# Fitting a helical minibinder to a cupin barrel

A histidine sat among the loops of the target, a Cupin 2 conserved barrel domain protein from Halanaerobiales, offering both a ring to pack against and a hydrogen-bond partner. A 94-residue minibinder met it with a tryptophan.

Target sequence: MSTNKIEEIKKENVSDGEKIKGTVKQVLTTEDEGISNIRMRYFTVEPGGHTPWHKHDWEHENYFVRGKGILVTKEEEIEVQPGMSGYVEANKMHQFKNPYDESFEFICLIPVAEE

Starting binder: SAELDAAMDNPEFREMREVFEREAAKLSPANRARLEAKLQAAEEEALAEGPFTPETYEDPLFMAYWNVAEQAEGDPEVSNESFQEFLREVYALR

Here is the predicted structure of the unmutated complex.
């Protein structure tokens, strides 16, 4: 069992300036807890930033913590805000973007990849 | 596939693929296998949407590496630092 303060967790700037802009990731799951079926990540997307337009073989679930953002899929764009949850199924193209002027922050839960 | 094999006759695609292969060879057998499988899947999907152009072949390379980096969080071999280094090399070929 562990608890952690988010300000003490390593920030990884995942931005390449093109496919990923203004995006920082923090992996909230600690290696000290051993194997888990679920990985919790915290994303911070600065104004004008975005995650990649991509898909993956696993689903993710989101909880939106701070600021407004947009969840983009092929079919729609949905404005999201604190207090909302989200679900993106496996193999669905998606992107989170922040066209607003404040930090957009959310939790992302993914299953742990099998070896 | 015949379409993918034909695409690899283009020197620009081949150079980008060689960067990918060089970086993949630095990884453990397990991580290399993941990366190669993700690339194959991404290439097949991209070809189904249309033929590659020299400017667009980087997308399957990006998606493959990013997927592995997300999947293997905590593994130092596929760190964000390794991913950023890989991207710099691919972007230098433009």
């Amino acid at each position: 069992m562990s608890t952690n303060k988010i300000e003490e967790i390593k920030k990884e700037n995942v931005s390449d300036g093109e496919k990923i802009k203004g995006t920082v990731k923090q992996v909230l799951t600690t290696e000290d807890e051993g194997i888990s079926n679920i990985r919790m990540r915290y994303f911070t997307v600065e104004p004008g930033g975005h995650t990649p337009w991509h898909k993956h073989d696993w689903e993710h679930e989101n909880y939106f913590v701070r600021g407004k953002g947009i969840l983009v899929t092929k079919e729609e764009e949905i404005e999201v805000q604190p207090g909302m949850s989200g679900y993106v199924e496996a193999n669905k193209m998606h992107q989170f973007k922040n066209p607003y002027d404040e930090s957009f922050e959310f939790i992302c839960l993914i299953p742990v990849a099998e070896e | 596939s015949a379409e993918l094999d034909a695409a690899m006759d283009n020197p620009e695609f081949r150079e980008m693929r060689e960067v990918f292969e060089r970086e993949a060879a630095k990884l453990s057998p397990a991580n290399r296998a993941r990366l190669e499988a993700k690339l194959q899947a991404a290439e097949e999907e991209a070809l189904a949407e249309g033929p590659f152009t020299p400017e667009t072949y980087e997308d399957p390379l990006f998606m493959a590496y990013w997927n592995v980096a997300e999947q293997a969080e905590g593994d130092p071999e596929v760190s964000n630092e390794s991913f950023q280094e890989f991207l710099r090399e691919v972007y230098a070929l433009r």

All structures and effects on binding were computed rather than measured, and may be mistaken. Each mutant was made from the best design so far, called the parent. Edited residues always belong to the binder, and the residues they touched to the target.

## The central helix and its charged flanks

The first mutant had glutamine in place of Phe62, which lay against target Lys19, Ile20 and Pro52, and histidine in place of Asn67, which hydrogen-bonded to the Lys55 backbone and touched His56 and Trp58. Predicted affinity fell sharply. No reliable pose emerged, perhaps because the central helix, helix 4, lost aromatic packing and a polar anchor together.

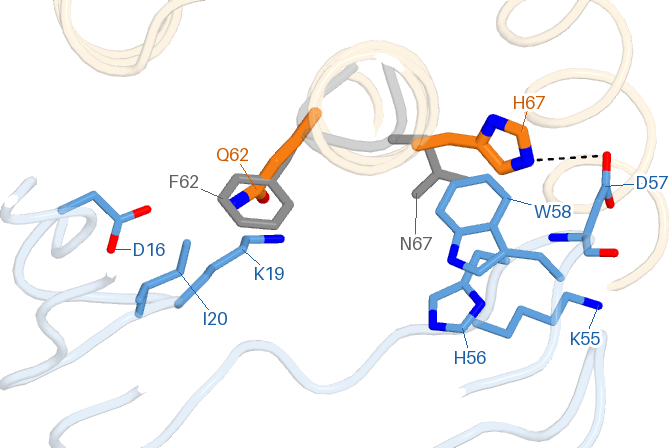
Gln62 and His67 near target Lys19, Ile20 and Lys55, with old side chains gray, new ones orange and target residues blue. In every panel, a dashed line is a polar contact in that particular model; the description keeps to bonds found in a majority of the models.

Next came lysine in place of both Ala41, which had no steady partner, and Tyr91, which hydrogen-bonded to Asp16 and touched Glu18. This mutant was expected to be a far weaker binder. Lys41 formed a salt bridge with Asp57 and Lys91 with Asp16, but these may not have repaid the loss of the tyrosine ring.

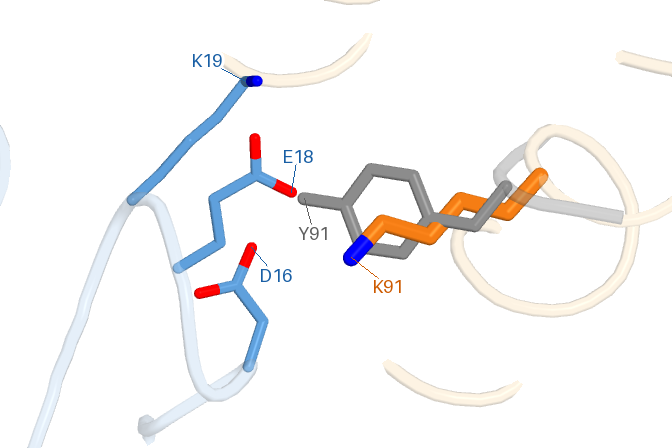
Lysine in place of Tyr91, with target Asp16, Glu18 and Lys19.

Helix 3 received arginine in place of Ala30, arginine in place of Lys38 and aspartate in place of Glu45. The alanine had no lasting contact, while the other two paired with Asp57 and Lys55, respectively. Predicted affinity rose, and this mutant became the parent. Both salt bridges survived, and Arg30 reached Glu115 and hydrogen-bonded to its backbone. That added reach plausibly helped, although no edit was tested alone.

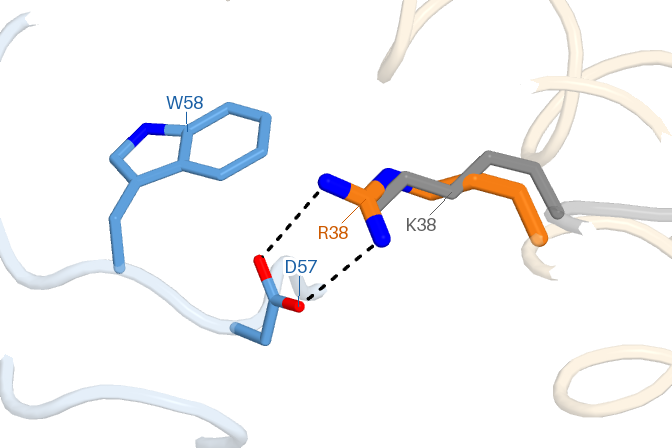
Arginine in place of Lys38, with target Asp57 and Trp58.

Alanine in place of Glu18 and phenylalanine in place of Ala42 altered two binder positions without steady contacts. The result was a large fall in predicted affinity. Phe42 settled against Lys55, but binder Trp66 lost its hydrogen bond to target His54, suggesting that the interface had shifted.

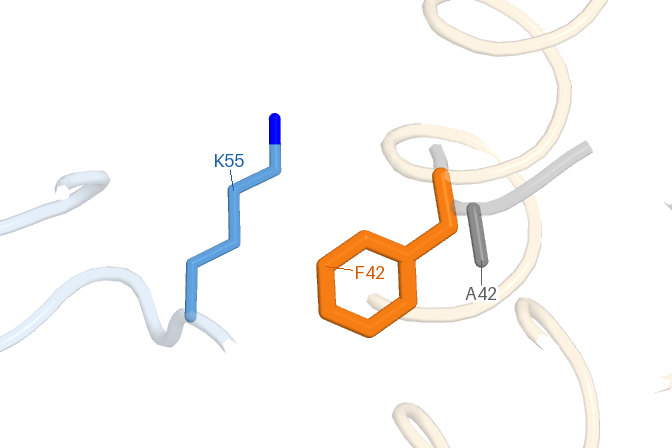
Phenylalanine in place of Ala42, with target Lys55.

## The basic strands and neighboring loops

Valine in place of Phe62 shrank the contact with Lys19, Ile20 and Pro52. With it came glutamine in place of Glu73, which formed salt bridges with Lys25 and Arg41 and rested on Val27 and Arg39. Predicted affinity fell steeply, and the binder could not be placed reliably. Valine may have been too small to cover the ring's patch.

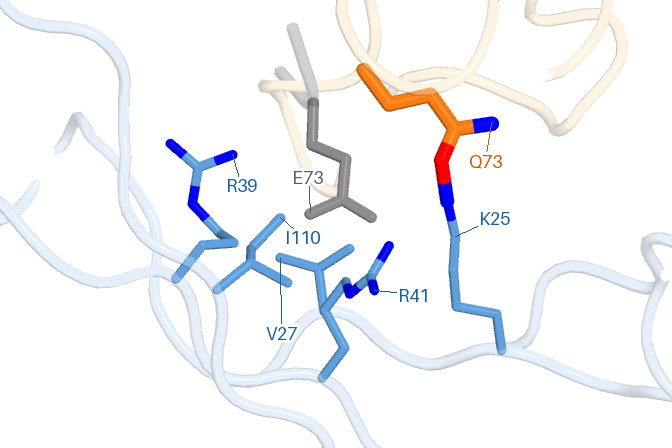
Glutamine in place of Glu73, with target Lys25, Arg39 and Arg41.

Another mutant carried serine in place of Asn67, the partner of the Lys55 backbone, and leucine in place of Gln71, which touched Trp58 and Ala113. It was expected to be a much weaker binder. Its pose was uncertain, but serine may have been too short to reach the backbone.

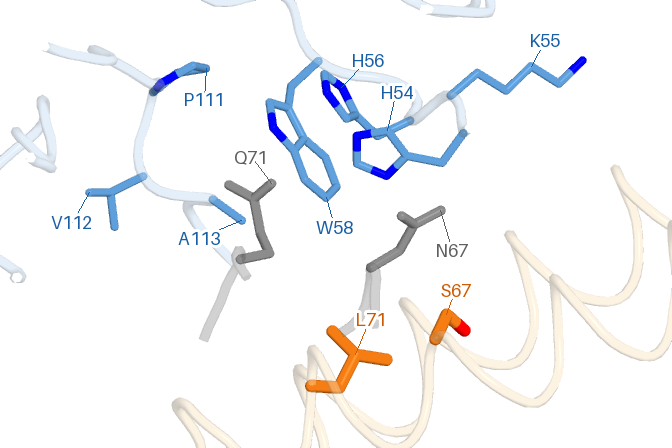
Ser67 and Leu71 overlaid on the parent's pose, with target Lys55, Trp58 and Ala113.

Alanine in place of Arg34, proline in place of Met63 and asparagine in place of Glu70 changed the partners of Glu115, His54 and Arg41, respectively. Predicted affinity dropped far below the parent's, with no dependable pose. Two salt-bridging charges were gone, and proline, which lacks a backbone amide hydrogen, may have distorted helix 4.

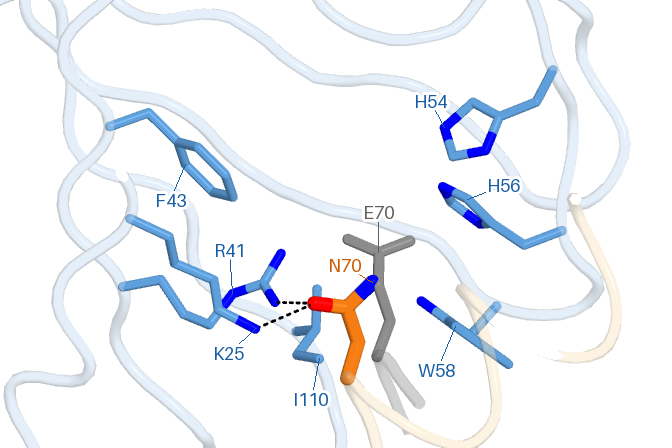
Asparagine in place of Glu70, with target Lys25, Arg41 and Trp58.

Lysine in place of Glu49, arginine in place of Glu73 and lysine in place of Arg94 involved salt bridges to Lys74, to Lys25 and Arg41, and to Glu18, respectively. A far weaker binder was predicted. No clear pose resulted, and repulsion was a likely cause, since two positions facing basic residues had turned positive.

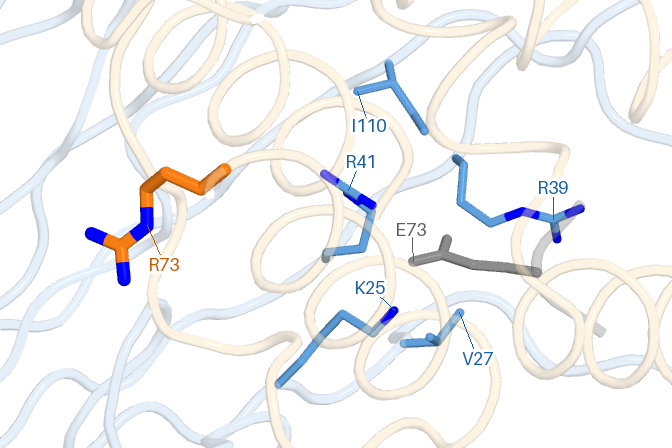
Arginine in place of Glu73, overlaid on the parent's pose, with target Lys25, Arg39 and Arg41.

Tyrosine in place of Arg34, the partner of Glu115, accompanied alanine in place of Glu70 and serine in place of Glu73, both partners of Arg41. Predicted affinity fell greatly, and the pose was unresolved. Removing both acids may have left the target's basic patch without a countercharge.

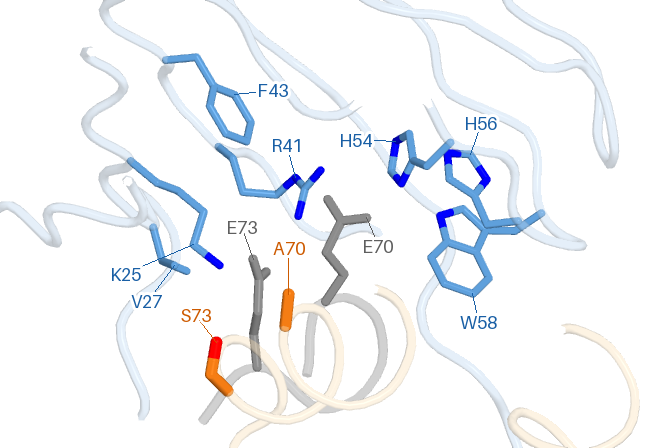
Ala70 and Ser73 overlaid on the parent's pose, with target Lys25 and Arg41.

## Around target Asp57, Trp58 and Arg39

Alanine in place of Arg38, which paired with Asp57, was combined with isoleucine in place of Gln71, which leaned on Trp58 and Ala113. The mutant was expected to be a weaker binder. Ile71 kept Trp58 and made a backbone hydrogen bond to Arg39, but Ala38 reached nothing steadily, and binder Trp66 lost its bond to His54. These losses probably outweighed the gain.

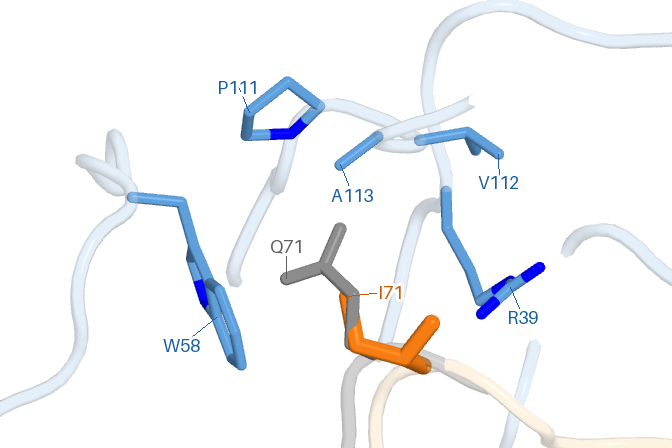
Isoleucine in place of Gln71, with target Arg39, Trp58 and Ala113.

Aspartate in place of Arg38 and arginine in place of Glu73 reversed the charges facing Asp57 and the basic patch, while glutamine in place of Glu58 changed a residue that only grazed Lys19. Predicted affinity fell heavily. Asp38 sat near the like-charged Asp57, and Arg73 bonded instead to the backbones of Ser36 and Ala113. Mismatched charges probably displaced the binder.

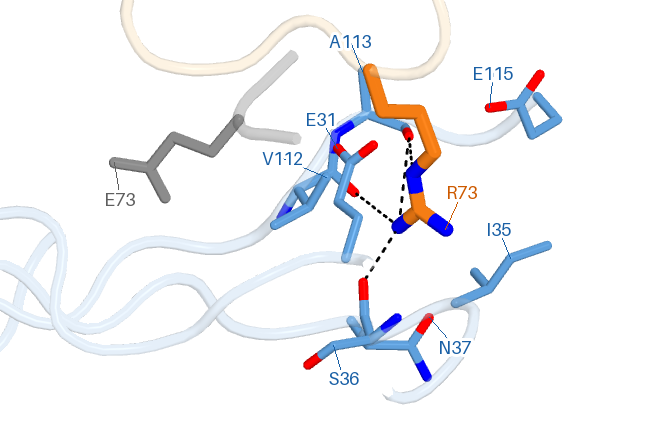
Arginine in place of Glu73, with the parent overlaid on the new pose, near target Ser36, Val112, Ala113 and Glu115.

Serine in place of Glu73, at the basic patch, came with isoleucine in place of Asn80 and histidine in place of Gln84, whose amides bonded to the backbones of Asn13 and Val14. A much weaker binder was expected. The pose was unreliable, possibly because helix 5 had lost its hold on that loop.

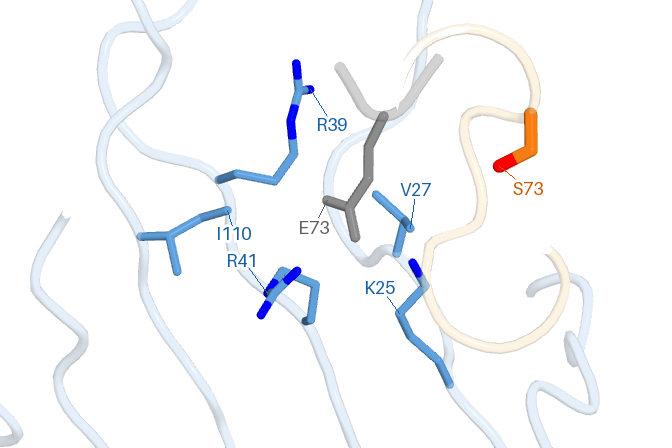
Serine in place of Glu73, overlaid on the parent's pose, with target Lys25, Arg39 and Arg41.

The next mutant had lysine in place of Arg30, which touched Glu115, tyrosine in place of Asn67, which bonded to Lys55, and isoleucine in place of Trp66, which spanned Val14, Ile20, Pro52 and His54. Predicted affinity plunged, leaving no trustworthy pose. Isoleucine offered neither the indole's breadth nor its hydrogen bond, and tyrosine may have crowded the target loop.

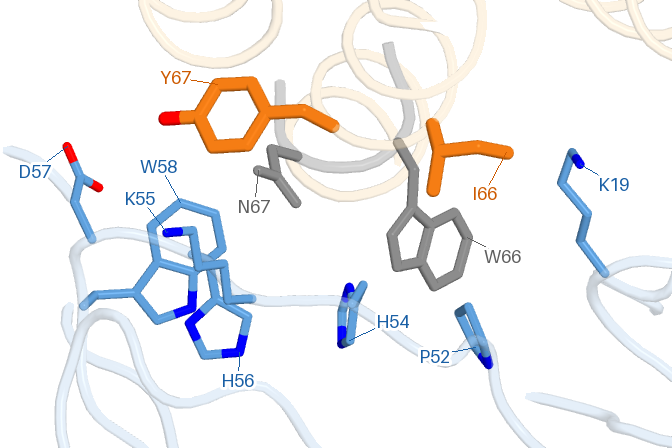
Ile66 and Tyr67 overlaid on the parent's pose, with target Pro52, His54 and Lys55.

Tyrosine in place of Arg38, aspartate in place of Glu73 and glutamate in place of Gln84 altered the contacts with Asp57, the basic patch and the Val14 backbone. This was expected to be a far weaker binder. Tyr38 lay on Trp58, Asp73 paired with Arg39 rather than Lys25 and Arg41, and Glu84 merely brushed its loop. Unlike glutamine, glutamate could not donate a hydrogen bond to a carbonyl, which may have contributed.

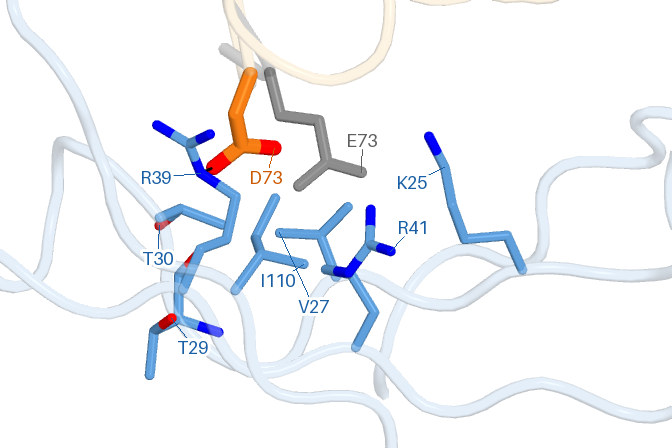
Aspartate in place of Glu73, with target Lys25, Arg39 and Arg41.

## The target's His54 loop and the rim

Tyrosine in place of Asn67, beside Lys55, His56 and Trp58, was paired with lysine in place of Tyr91, which bonded to Asp16. Predicted affinity fell a long way. Without a credible pose, contacts could not explain this, though both edits had already appeared in mutants that fared badly.

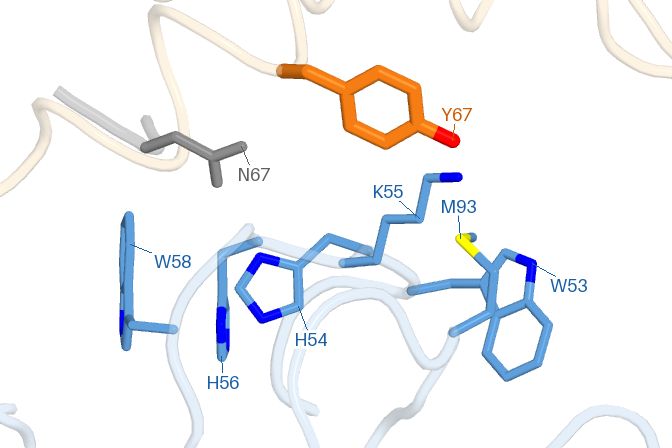
Tyrosine in place of Asn67, overlaid on the parent's pose, with target Lys55, His56 and Trp58.

Aspartate in place of Glu49, valine in place of Met63 and threonine in place of Asn67 shortened the partners of Lys74, His54 and Lys55. The prediction was a much weaker binder, of uncertain placement. Reduced reach may have mattered, as may the poor helix-forming tendency of the two beta-branched residues.

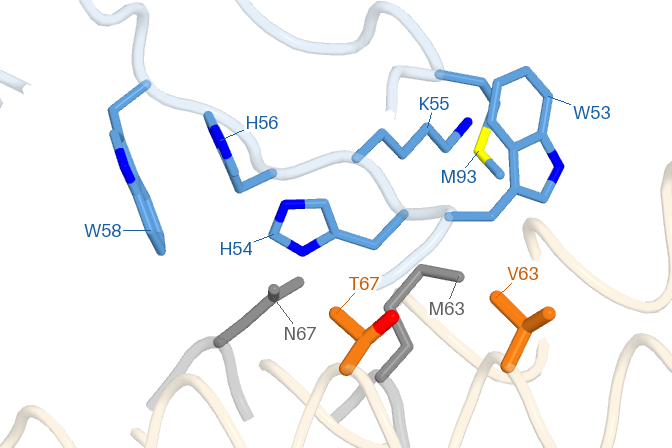
Val63 and Thr67 overlaid on the parent's pose, with target His54, Lys55 and His56.

Lysine in place of Ala41 and alanine in place of Pro60 changed two residues lacking steady partners. Predicted affinity rose, and both edits were carried forward. Lys41 only skimmed Asp57 and Asn91, and Ala60 made no lasting contact, but binder Arg38 gained packing against Trp58, and binder Tyr91 against Glu18 and Lys19. Lysine may have complemented the nearby acid, or alanine may have let helix 4 settle. The result also cast suspicion on Lys91 in the earlier mutant containing Lys41.

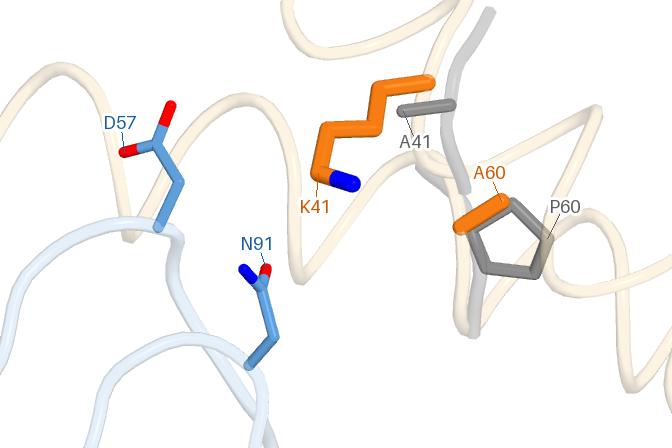
Lysine in place of Ala41 and alanine in place of Pro60, with target Asp57 and Asn91.

The new parent received tyrosine in place of Phe62, histidine in place of Asn67 and tryptophan in place of Tyr91. The phenylalanine had touched Lys19, Ile20 and Pro52, the asparagine Lys55 and Trp58, and the tyrosine Asp16, Glu18 and Lys19. Predicted affinity fell. Tyr62 hydrogen-bonded to Asp16 but left Pro52, His67 bonded to His54 instead of the Lys55 backbone, and Trp91 made no hydrogen bond to Asp16. Binder Trp66 also stopped packing against His54, so the larger side chains may have disturbed a close fit.

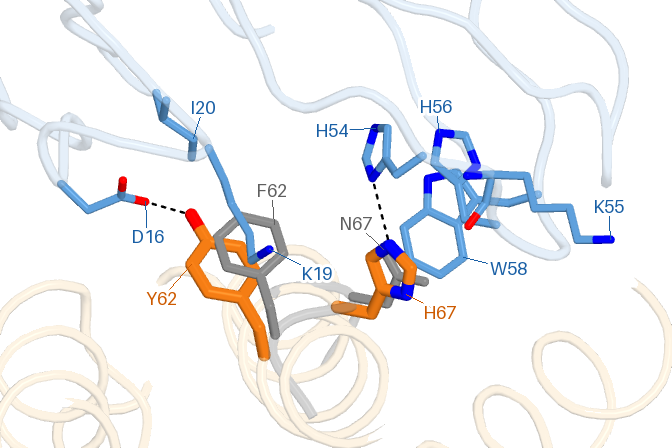
Tyr62 and His67, with target Asp16, Lys19, His54 and Trp58.

Glutamate in place of Arg34, by then only in glancing contact with Glu114, came with alanine in place of Glu73, which still bridged Lys25 and Arg41. Predicted affinity was essentially unchanged, and the parent was kept. Glu34 had no steady partner, and Ala73 touched only Arg39. The salt bridges of Glu73 thus seemed dispensable here, perhaps because binder Glu70 served the same patch. Earlier falls could not be blamed simply on losing Glu73.

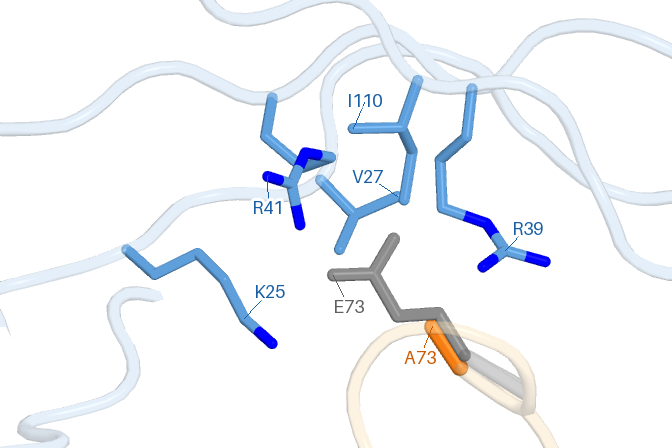
Alanine in place of Glu73, with target Lys25, Arg39 and Arg41.

## The whole interface

The best design carried Arg30, Arg38, Lys41, Asp45 and Ala60, and was expected to be a far stronger binder than the starting design.

Final binder: SAELDAAMDNPEFREMREVFEREAAKLSPRNRARLEARLQKAEEDALAEGPFTPETYEDALFMAYWNVAEQAEGDPEVSNESFQEFLREVYALR

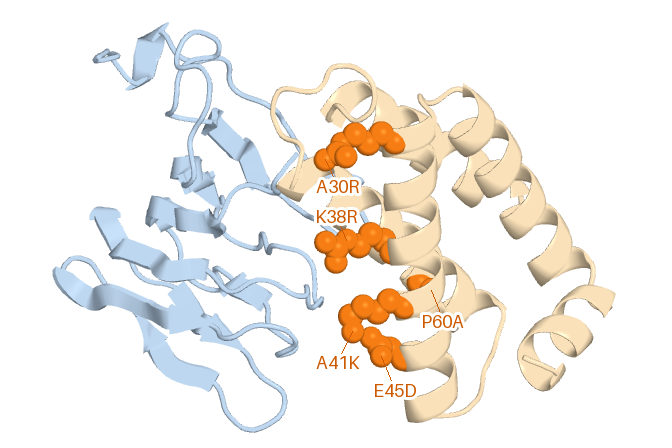
The final complex, with the target pale blue, the binder pale orange and the side chains that differ from the start as orange spheres.

The predictions favored keeping the binder's central helix face intact: aromatic Phe62 and Trp66 over target Ile20 and Pro52, flexible Met63 against His54, and the amides of Asn67 and Gln71 bonding to backbone near Trp58. Every mutant that replaced Asn67 lost predicted affinity, although each carried other edits. On helix 5, the favored designs kept the amides of Asn80 and Gln84 for the target backbone, and the ring and hydroxyl of Tyr91 for target Asp16.

Around that core, the predictions favored complementary charge: arginines at binder positions 30 and 38 facing Glu115 and Asp57, acids at 45 and 49 facing Lys55 and Lys74, and an acid at 70 facing Lys25 and Arg41. They disfavored mutants that reversed charges at established salt bridges, removed both acids from the basic patch, put proline in the middle of helix 4 or resized its core side chains. The predicted gains came from edits at the rim that left the core residues in place.